Client: Which surface of the target, a bacterial HicB-like antitoxin domain, does my minibinder cover?

The target sequence is MISSHHEYRGYVFTIEYVTEDPAFVVEFSDFPNIVTSGTTLSEAFQNACEALDLHLESLQKLRKRLPKPKHSLVVHTV

The starting binder is MVNTEEVIEELREIIRILEEGELEKAMERLKRYYEEEEIEDPDIKEILKRIYERFAKGKFPSDREKIDDLRGRIAFVLNLLEN

This is the structural model for those sequences.
């Protein structure tokens, strides 16, 4: 399995290839309700960006608060 | 004019159609709704249009993945309108 980490507009997401589907599956840590994927890594990345743009636009247009991005890339206290 | 409560009911129906696995029926219903109805809130109309356009032109691994993605998107907007 191959998993990669990405960032778009300050929000971190992962893309993981799931052989059972098959698909490159996207997961946003700040938006667990975004469900999207792609047939290639490039398509999954594009779909992730478009899904986030639409998600944020919906929140903004309907006057909802945007979640603050999590910056937990460094969580070690040791 | 179609108010937000009527939009909520239409989105619930579209979700039901998606749960039945009828992707093309759901897509056609969504398109016709924002094109033919005079939705009172222009922001809601634009959101529905943007959803349709993404799913009409986007590439998805399968119909099942596309249904799940679209249902999640519609449910998210429904929740925002209800709260």
């Amino acid at each position: 399995m191959i998993s990669s980490h990405h960032e778009y507009r300050g929000y971190v997401f992962t893309i993981e290839y799931v052989t059972e589907d098959p698909a490159f599956v996207v997961e946003f840590s700040d938006f667990p309700n975004i469900v999207t994927s792609g047939t290639t890594l490039s398509e999954a990345f594009q779909n992730a960006c478009e899904a986030l743009d639409l998600h944020l636009e919906s929140l903004q247009k309907l006057r909802k608060r945007l979640p603050k991005p999590k910056h937990s890339l460094v969580v070690h206290t040791v | 004019m179609v108010n937000t409560e009527e939009v909520i009911e239409e989105l619930r129906e579209i979700i039901r159609i998606l749960e039945e696995g009828e992707l093309e029926k759901a897509m056609e219903r969504l398109k016709r709704y924002y094109e033919e109805e005079e939705i009172e809130d222009p922001d809601i109309k634009e959101i529905l249009k943007r959803i349709y356009e993404r799913f009409a032109k986007g590439k998805f691994p399968s119909d099942r993945e596309k249904i799940d993605d679209l249902r999640g998107r519609i449910a998210f907007v429904l929740n925002l309108l209800e709260n």

Consultant: It covers a helix and the neighboring strands and loops, mainly through its own third and fourth helices. All structures and binding changes here are computed, and none is confirmed by measurement. Substituted residues are the binder's; the partners they touch are the target's.

Client: What about arginine 50 to lysine, glycine 58 to arginine and glutamate 65 to tyrosine?

Consultant: Arg50 pairs with Glu57, Gly58 has no steady partner, and Glu65 hydrogen-bonds to Ser37 near the like-charged Asp21. Predicted affinity is higher, so this mutant becomes the template, the design to beat. Lys50 keeps the salt bridge, Arg58 bonds to Asn47, and Tyr65 lies against Asp21, Ala23, Val25 and Ser37. Replacing repulsion with aromatic packing plausibly contributes.

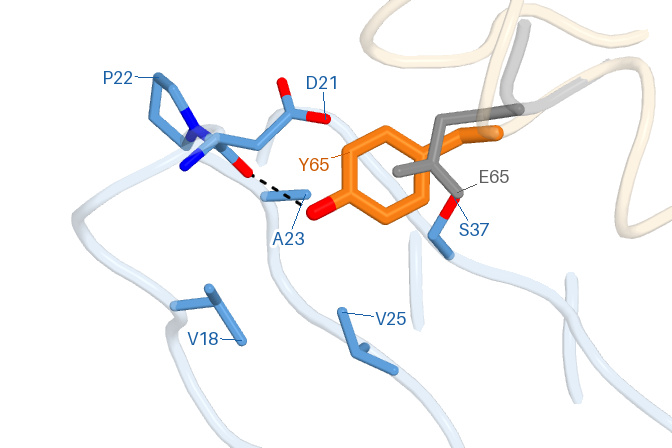
Glutamate 65 to tyrosine near target Asp21, Ala23, Val25 and Ser37, with the old side chain gray, the new orange and the target blue. In every panel, a dashed line is a polar contact in that particular model; some don't hold up in repeat predictions, and the text doesn't count them.

Client: Arginine 54 to lysine, arginine 58 to asparagine and alanine 75 to glycine?

Consultant: Arg54 pairs with Glu57, Arg58 bonds to Asn47, and Ala75 grazes Asn33. The set is expected to hurt. Asn58 bonds to Glu50, but Lys54 loses the salt bridge, and glycine may loosen the helix.

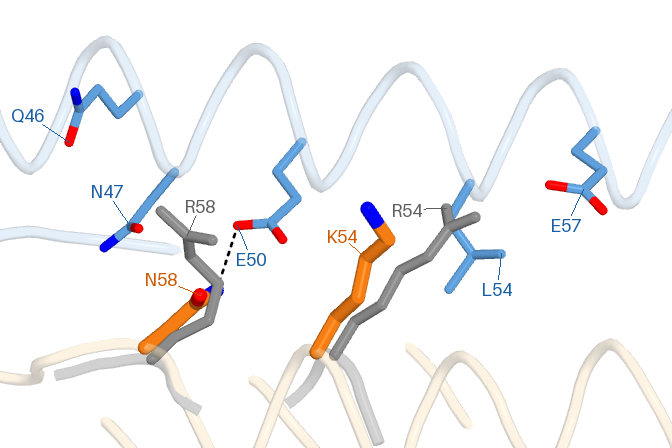
Arginine 58 to asparagine and arginine 54 to lysine, with target Asn47, Glu50 and Glu57.

Client: Isoleucine 8 to methionine, glycine 72 to methionine and arginine 73 to glutamine?

Consultant: Ile8 has no steady partner, Gly72 skims Asn33 and His55, and Arg73 pairs with Glu50. This is computed to be favorable, and all three join the template. Met8 makes no contact, Met72 packs against Asn33 and Val35, and Gln73 against Leu54. Methionine probably fills space that glycine leaves empty. The binder's Arg54 also shifts to target Thr36 and Ala51.

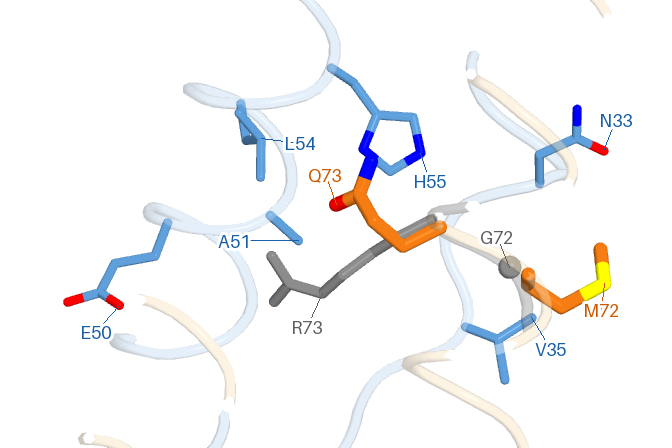
Arginine 73 to glutamine and glycine 72 to methionine, with target Asn33, Val35, Glu50 and Leu54.

Client: Proline 61 to aspartate, phenylalanine 76 to isoleucine and asparagine 83 to leucine?

Consultant: Pro61 rests on Ala23 and Ser37 through Thr39, Phe76 on Asn33, His55 and Leu59, and Asn83's backbone bonds to Lys64. Predicted affinity is far lower. Asp61 keeps only Thr39, Ile76 misses Leu59, and Leu83 loses the bond, suggesting a poorer fit at several sites.

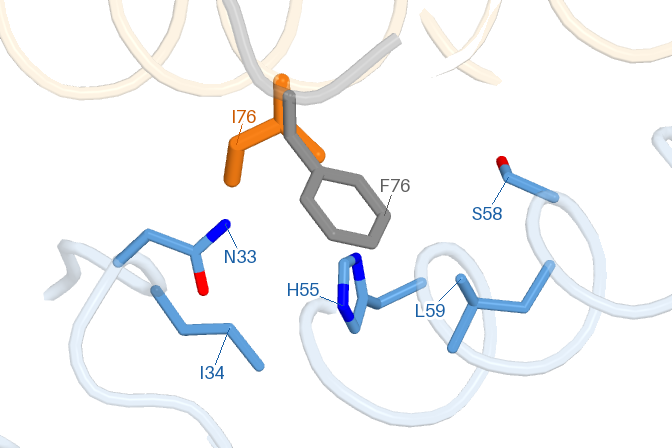
Phenylalanine 76 to isoleucine, with target Asn33, His55 and Leu59.

Client: Glutamate 46 to aspartate, lysine 57 to glutamate and phenylalanine 60 to methionine?

Consultant: Lys57 pairs with Glu50; the others only brush the target. Predicted affinity hardly moves, and the template stays. Position 57 loses its bridge, but Asp46 gains one to Lys61, perhaps compensating.

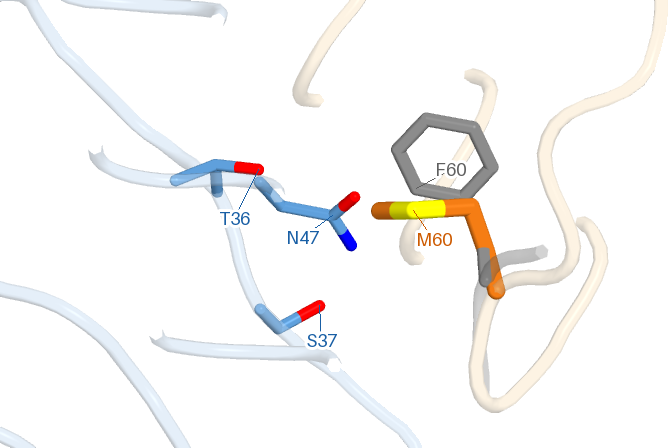
Phenylalanine 60 to methionine, with target Thr36, Ser37 and Asn47.

Client: Isoleucine 47 to methionine, aspartate 68 to threonine and aspartate 69 to glutamine?

Consultant: Ile47 packs against Ser58, Lys61 and Leu62, Asp68 grazes Val35, and Asp69 bonds to Thr36. The mutant is computed to be strongly unfavorable. The new residues keep those partners, so their contacts don't explain it, though the binder's Arg54 loses its Thr36 bond.

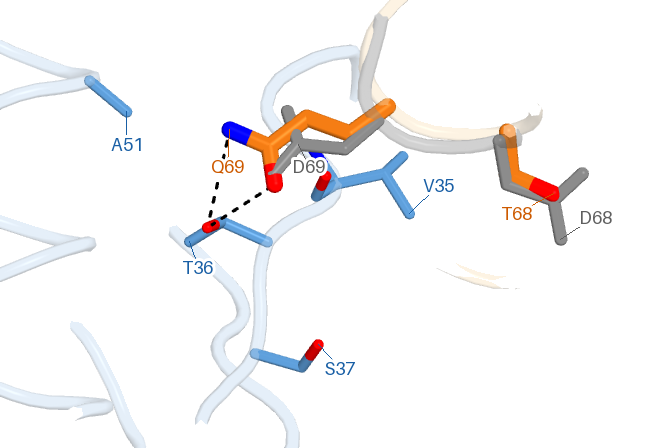
Aspartate 69 to glutamine and aspartate 68 to threonine, with target Val35 and Thr36.

Client: Isoleucine 44 to leucine, lysine 50 to leucine and arginine 58 to tyrosine?

Consultant: Ile44 skims Leu62, Lys50 pairs with Glu57, and Arg58 engages Gln46, Asn47 and Glu50. The computed effect is neutral. Leu50 still covers Leu54 and Tyr58 bonds to Glu50, so the lost salt bridges seem dispensable.

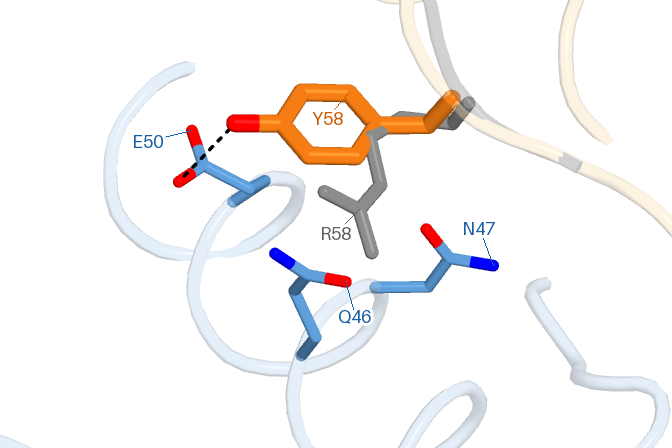
Arginine 58 to tyrosine, with target Gln46, Asn47 and Glu50.

Client: Arginine 54 to glutamine, aspartate 68 to serine and leucine 81 to aspartate?

Consultant: Arg54 reaches Thr36 and Ala51, Asp68 brushes Val35, and Leu81 meets Leu62. This is expected to hurt badly. Gln54 falls short of both partners and Asp81 leaves Leu62; either loss could matter.

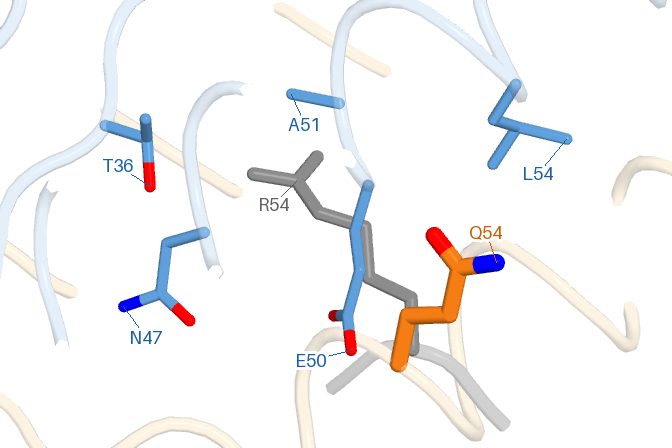
Arginine 54 to glutamine, with target Thr36 and Ala51.

Client: Glutamate 46 to leucine, isoleucine 47 to phenylalanine and lysine 57 to glutamate?

Consultant: Glu46 grazes Glu57 and Lys61, Ile47 spans Ser58, Lys61 and Leu62, and Lys57 pairs with Glu50. Predicted affinity is lower. Phe47 trades Leu62 for Glu57, and the binder's Ile51 leaves Leu54. The ring is the likelier cause, since an earlier mutant tolerates the same substitution at 57.

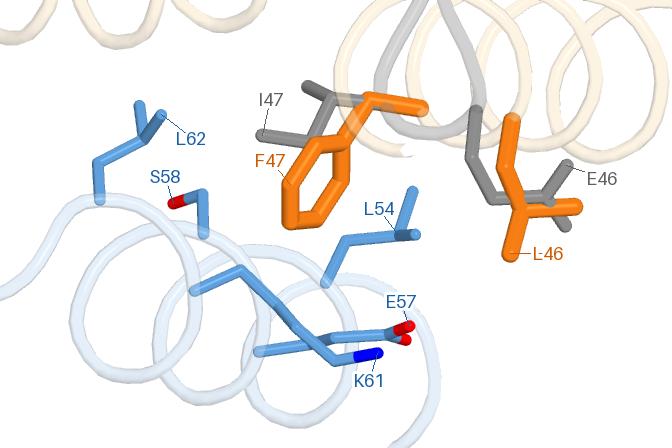
Isoleucine 47 to phenylalanine and glutamate 46 to leucine, with target Glu57, Ser58, Lys61 and Leu62.

Client: Isoleucine 44 to leucine, phenylalanine 60 to leucine and phenylalanine 76 to histidine?

Consultant: The first two touch lightly, while Phe76 covers Asn33, His55 and Leu59. The combination is computed to be unfavorable. His76 bonds to His55 and keeps Leu59 but loses Asn33; this site may prefer a larger, nonpolar ring.

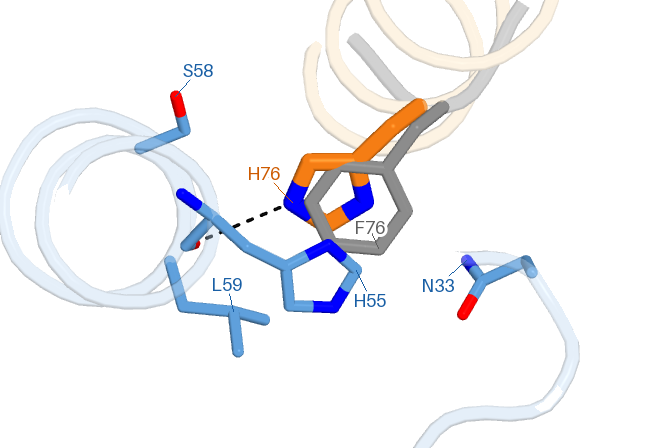
Phenylalanine 76 to histidine, with target Asn33, His55 and Leu59.

Client: Aspartate 43 to tyrosine, lysine 57 to arginine and leucine 80 to histidine?

Consultant: Asp43 pairs with Lys61, Lys57 with Glu50, and Leu80 touches Ser58, Leu59, Leu62 and Lys64. Little change in affinity is expected. Tyr43 still lies on Lys61, Arg57 keeps the bridge, and His80 retains Leu59 and Lys64, which apparently suffices.

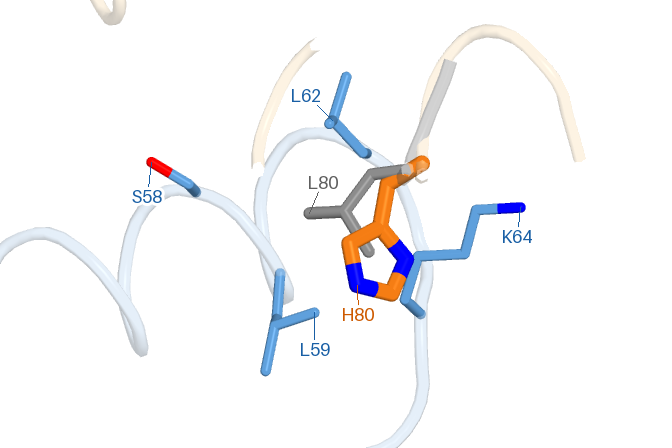
Leucine 80 to histidine, with target Ser58, Leu59, Leu62 and Lys64.

Client: Arginine 54 to glutamine, tyrosine 65 to threonine and leucine 81 to glutamate?

Consultant: Arg54 bonds to Thr36, Tyr65 covers Asp21, Ala23 and Val25, and Leu81 meets Leu62. Predicted affinity is much lower. Gln54 turns to Glu50 and Leu54, Thr65 merely grazes Ser37, and Glu81 sets a charge against Leu62. Lost reach at 54 and 65 probably contributes.

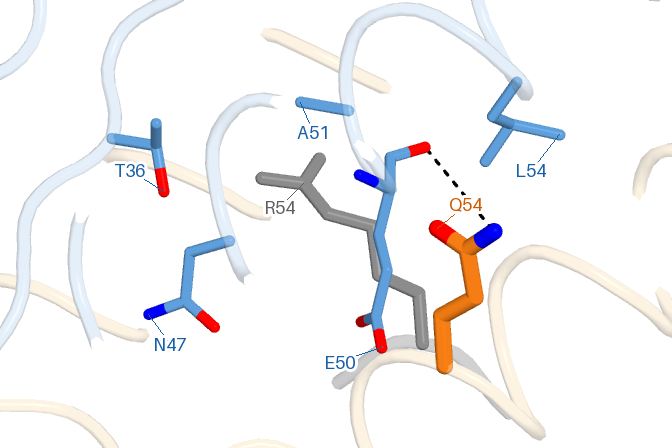
Arginine 54 to glutamine, with target Thr36, Glu50 and Leu54.

Client: Arginine 58 to lysine, tyrosine 65 to valine and valine 77 to alanine?

Consultant: Arg58 engages Gln46, Asn47 and Glu50, Tyr65 the patch around Ala23, and Val77 brushes Ser58. These are expected to hurt. Lys58 keeps Asn47 and Glu50, whereas Val65 leaves its patch bare, the more plausible cost.

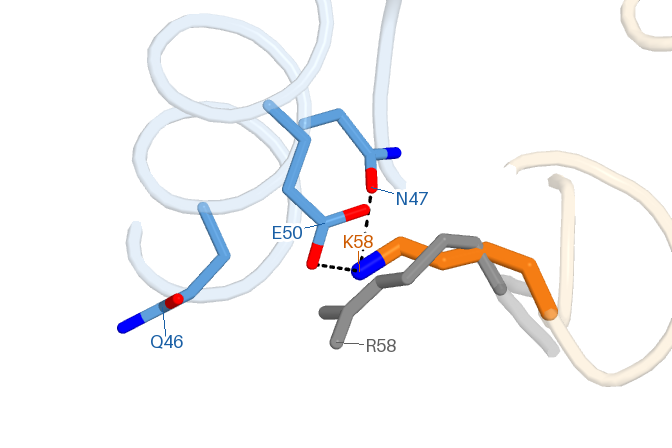
Arginine 58 to lysine, with target Gln46, Asn47 and Glu50.

Client: Tyrosine 33 to phenylalanine, arginine 58 to threonine and glutamine 73 to methionine?

Consultant: Tyr33 has no steady partner, Arg58 has its polar network, and Gln73 meets Leu54. Predicted affinity is about level. Met73 adds His55 and Thr58 nearly lets go, suggesting that the network contributes little.

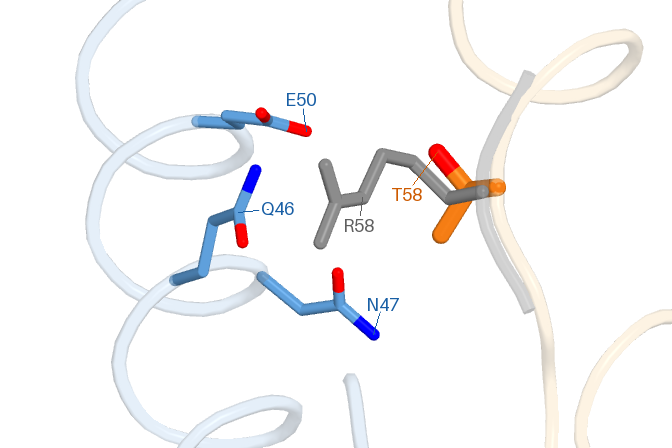
Arginine 58 to threonine, with target Gln46, Asn47 and Glu50.

Client: Glutamate 46 to aspartate, isoleucine 47 to lysine and phenylalanine 76 to leucine?

Consultant: Glu46 touches lightly, while Ile47's partners include Leu62 and Phe76's include Leu59. The set is computed to be very unfavorable. Both leucine contacts vanish, and Asp46 sits near the like-charged Glu57. Lys47 pairs with Glu57 and bonds to Ser58, seemingly a poor exchange for nonpolar packing.

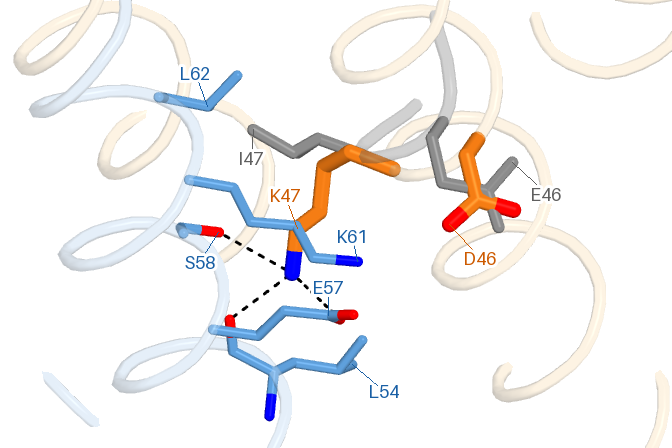
Isoleucine 47 to lysine and glutamate 46 to aspartate, with target Glu57, Ser58 and Leu62.

Client: Proline 61 to valine, tyrosine 65 to histidine and phenylalanine 76 to isoleucine?

Consultant: Pro61 and Tyr65 flank Ala23, and Phe76 reaches Leu59. Predicted affinity is lower. Val61 keeps proline's partners, but His65 only bonds to Asp21 and Ile76 misses Leu59, pointing to the two lost rings.

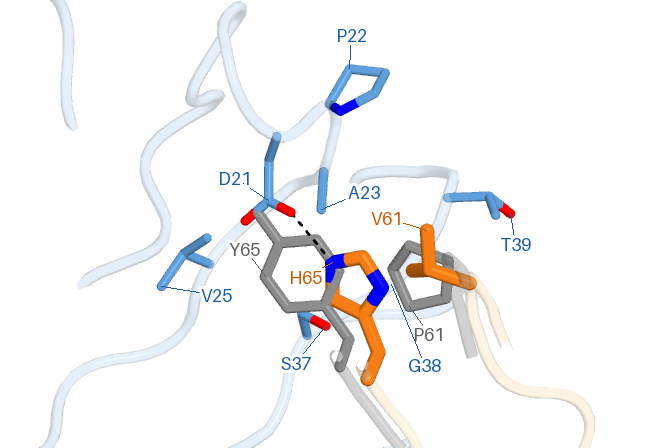
Proline 61 to valine and tyrosine 65 to histidine, with target Asp21, Ala23, Val25 and Ser37.

Client: Aspartate 43 to tyrosine, isoleucine 47 to valine and isoleucine 51 to arginine?

Consultant: Asp43 pairs with Lys61, Ile47 reaches Leu62, and Ile51 rests on Leu54. This is expected to hurt severely. Val47 misses Leu62, while Arg51 bonds to Ser58 but brings charge against Leu54. Tyr43 is tolerated in another mutant, so suspicion falls on those two.

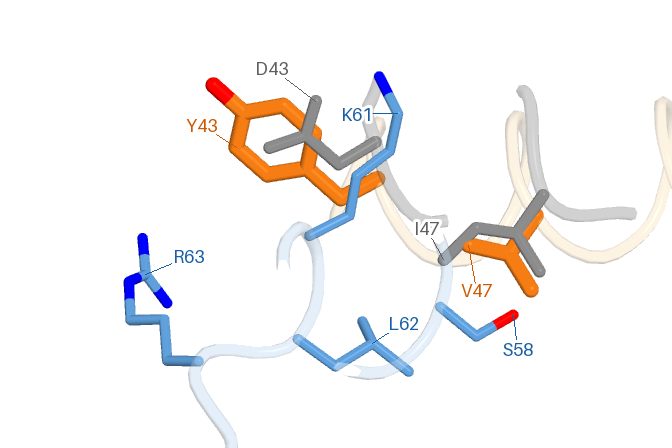
Isoleucine 47 to valine and aspartate 43 to tyrosine, with target Ser58, Lys61 and Leu62.

Client: Glutamate 46 to lysine, arginine 58 to serine and lysine 59 to alanine?

Consultant: Glu46 grazes Lys61, Arg58 pairs with Glu50, and Lys59's backbone bonds to Asn47. The mutant is computed to be neutral. Lys46 nears the like-charged Lys61, but Ser58 bonds to Glu50, and Ala59 keeps the backbone bond, which presumably needs no particular side chain.

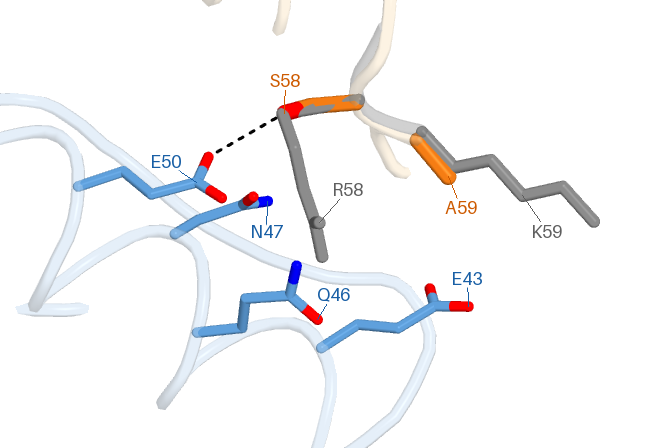
Arginine 58 to serine and lysine 59 to alanine, with target Asn47 and Glu50.

Client: Which design is best overall?

Consultant: The template carrying Met8, Lys50, Arg58, Tyr65, Met72 and Gln73 has a confidently modelled interface and far higher predicted affinity than the start.

Its sequence is MVNTEEVMEELREIIRILEEGELEKAMERLKRYYEEEEIEDPDIKEILKKIYERFAKRKFPSDRYKIDDLRMQIAFVLNLLEN

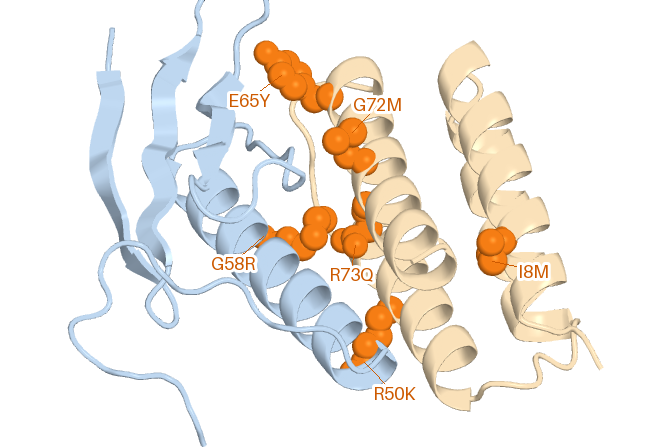
The final complex, with the target pale blue, the binder pale orange and the substituted side chains as orange spheres.

Client: What does this target want from a binder?

Consultant: No substitution appears alone, so assignments are inferences. The predictions favor nonpolar cover for the target helix's leucines: Ile51 on Leu54, Phe76 on Leu59, and Ile47 and Leu81 on Leu62. Along the neighboring strands and loops, they favor Tyr65 over Ala23 and Val25, compact Pro61 beside it, Met72 on Val35, and Arg54 and Asp69 bonding to Thr36. Binder positions 43, 46, 50 and 57 through 59 look flexible. Avoid shortening 54, 65 or 76, reshaping 47, or putting charge at 51, 61 or 81.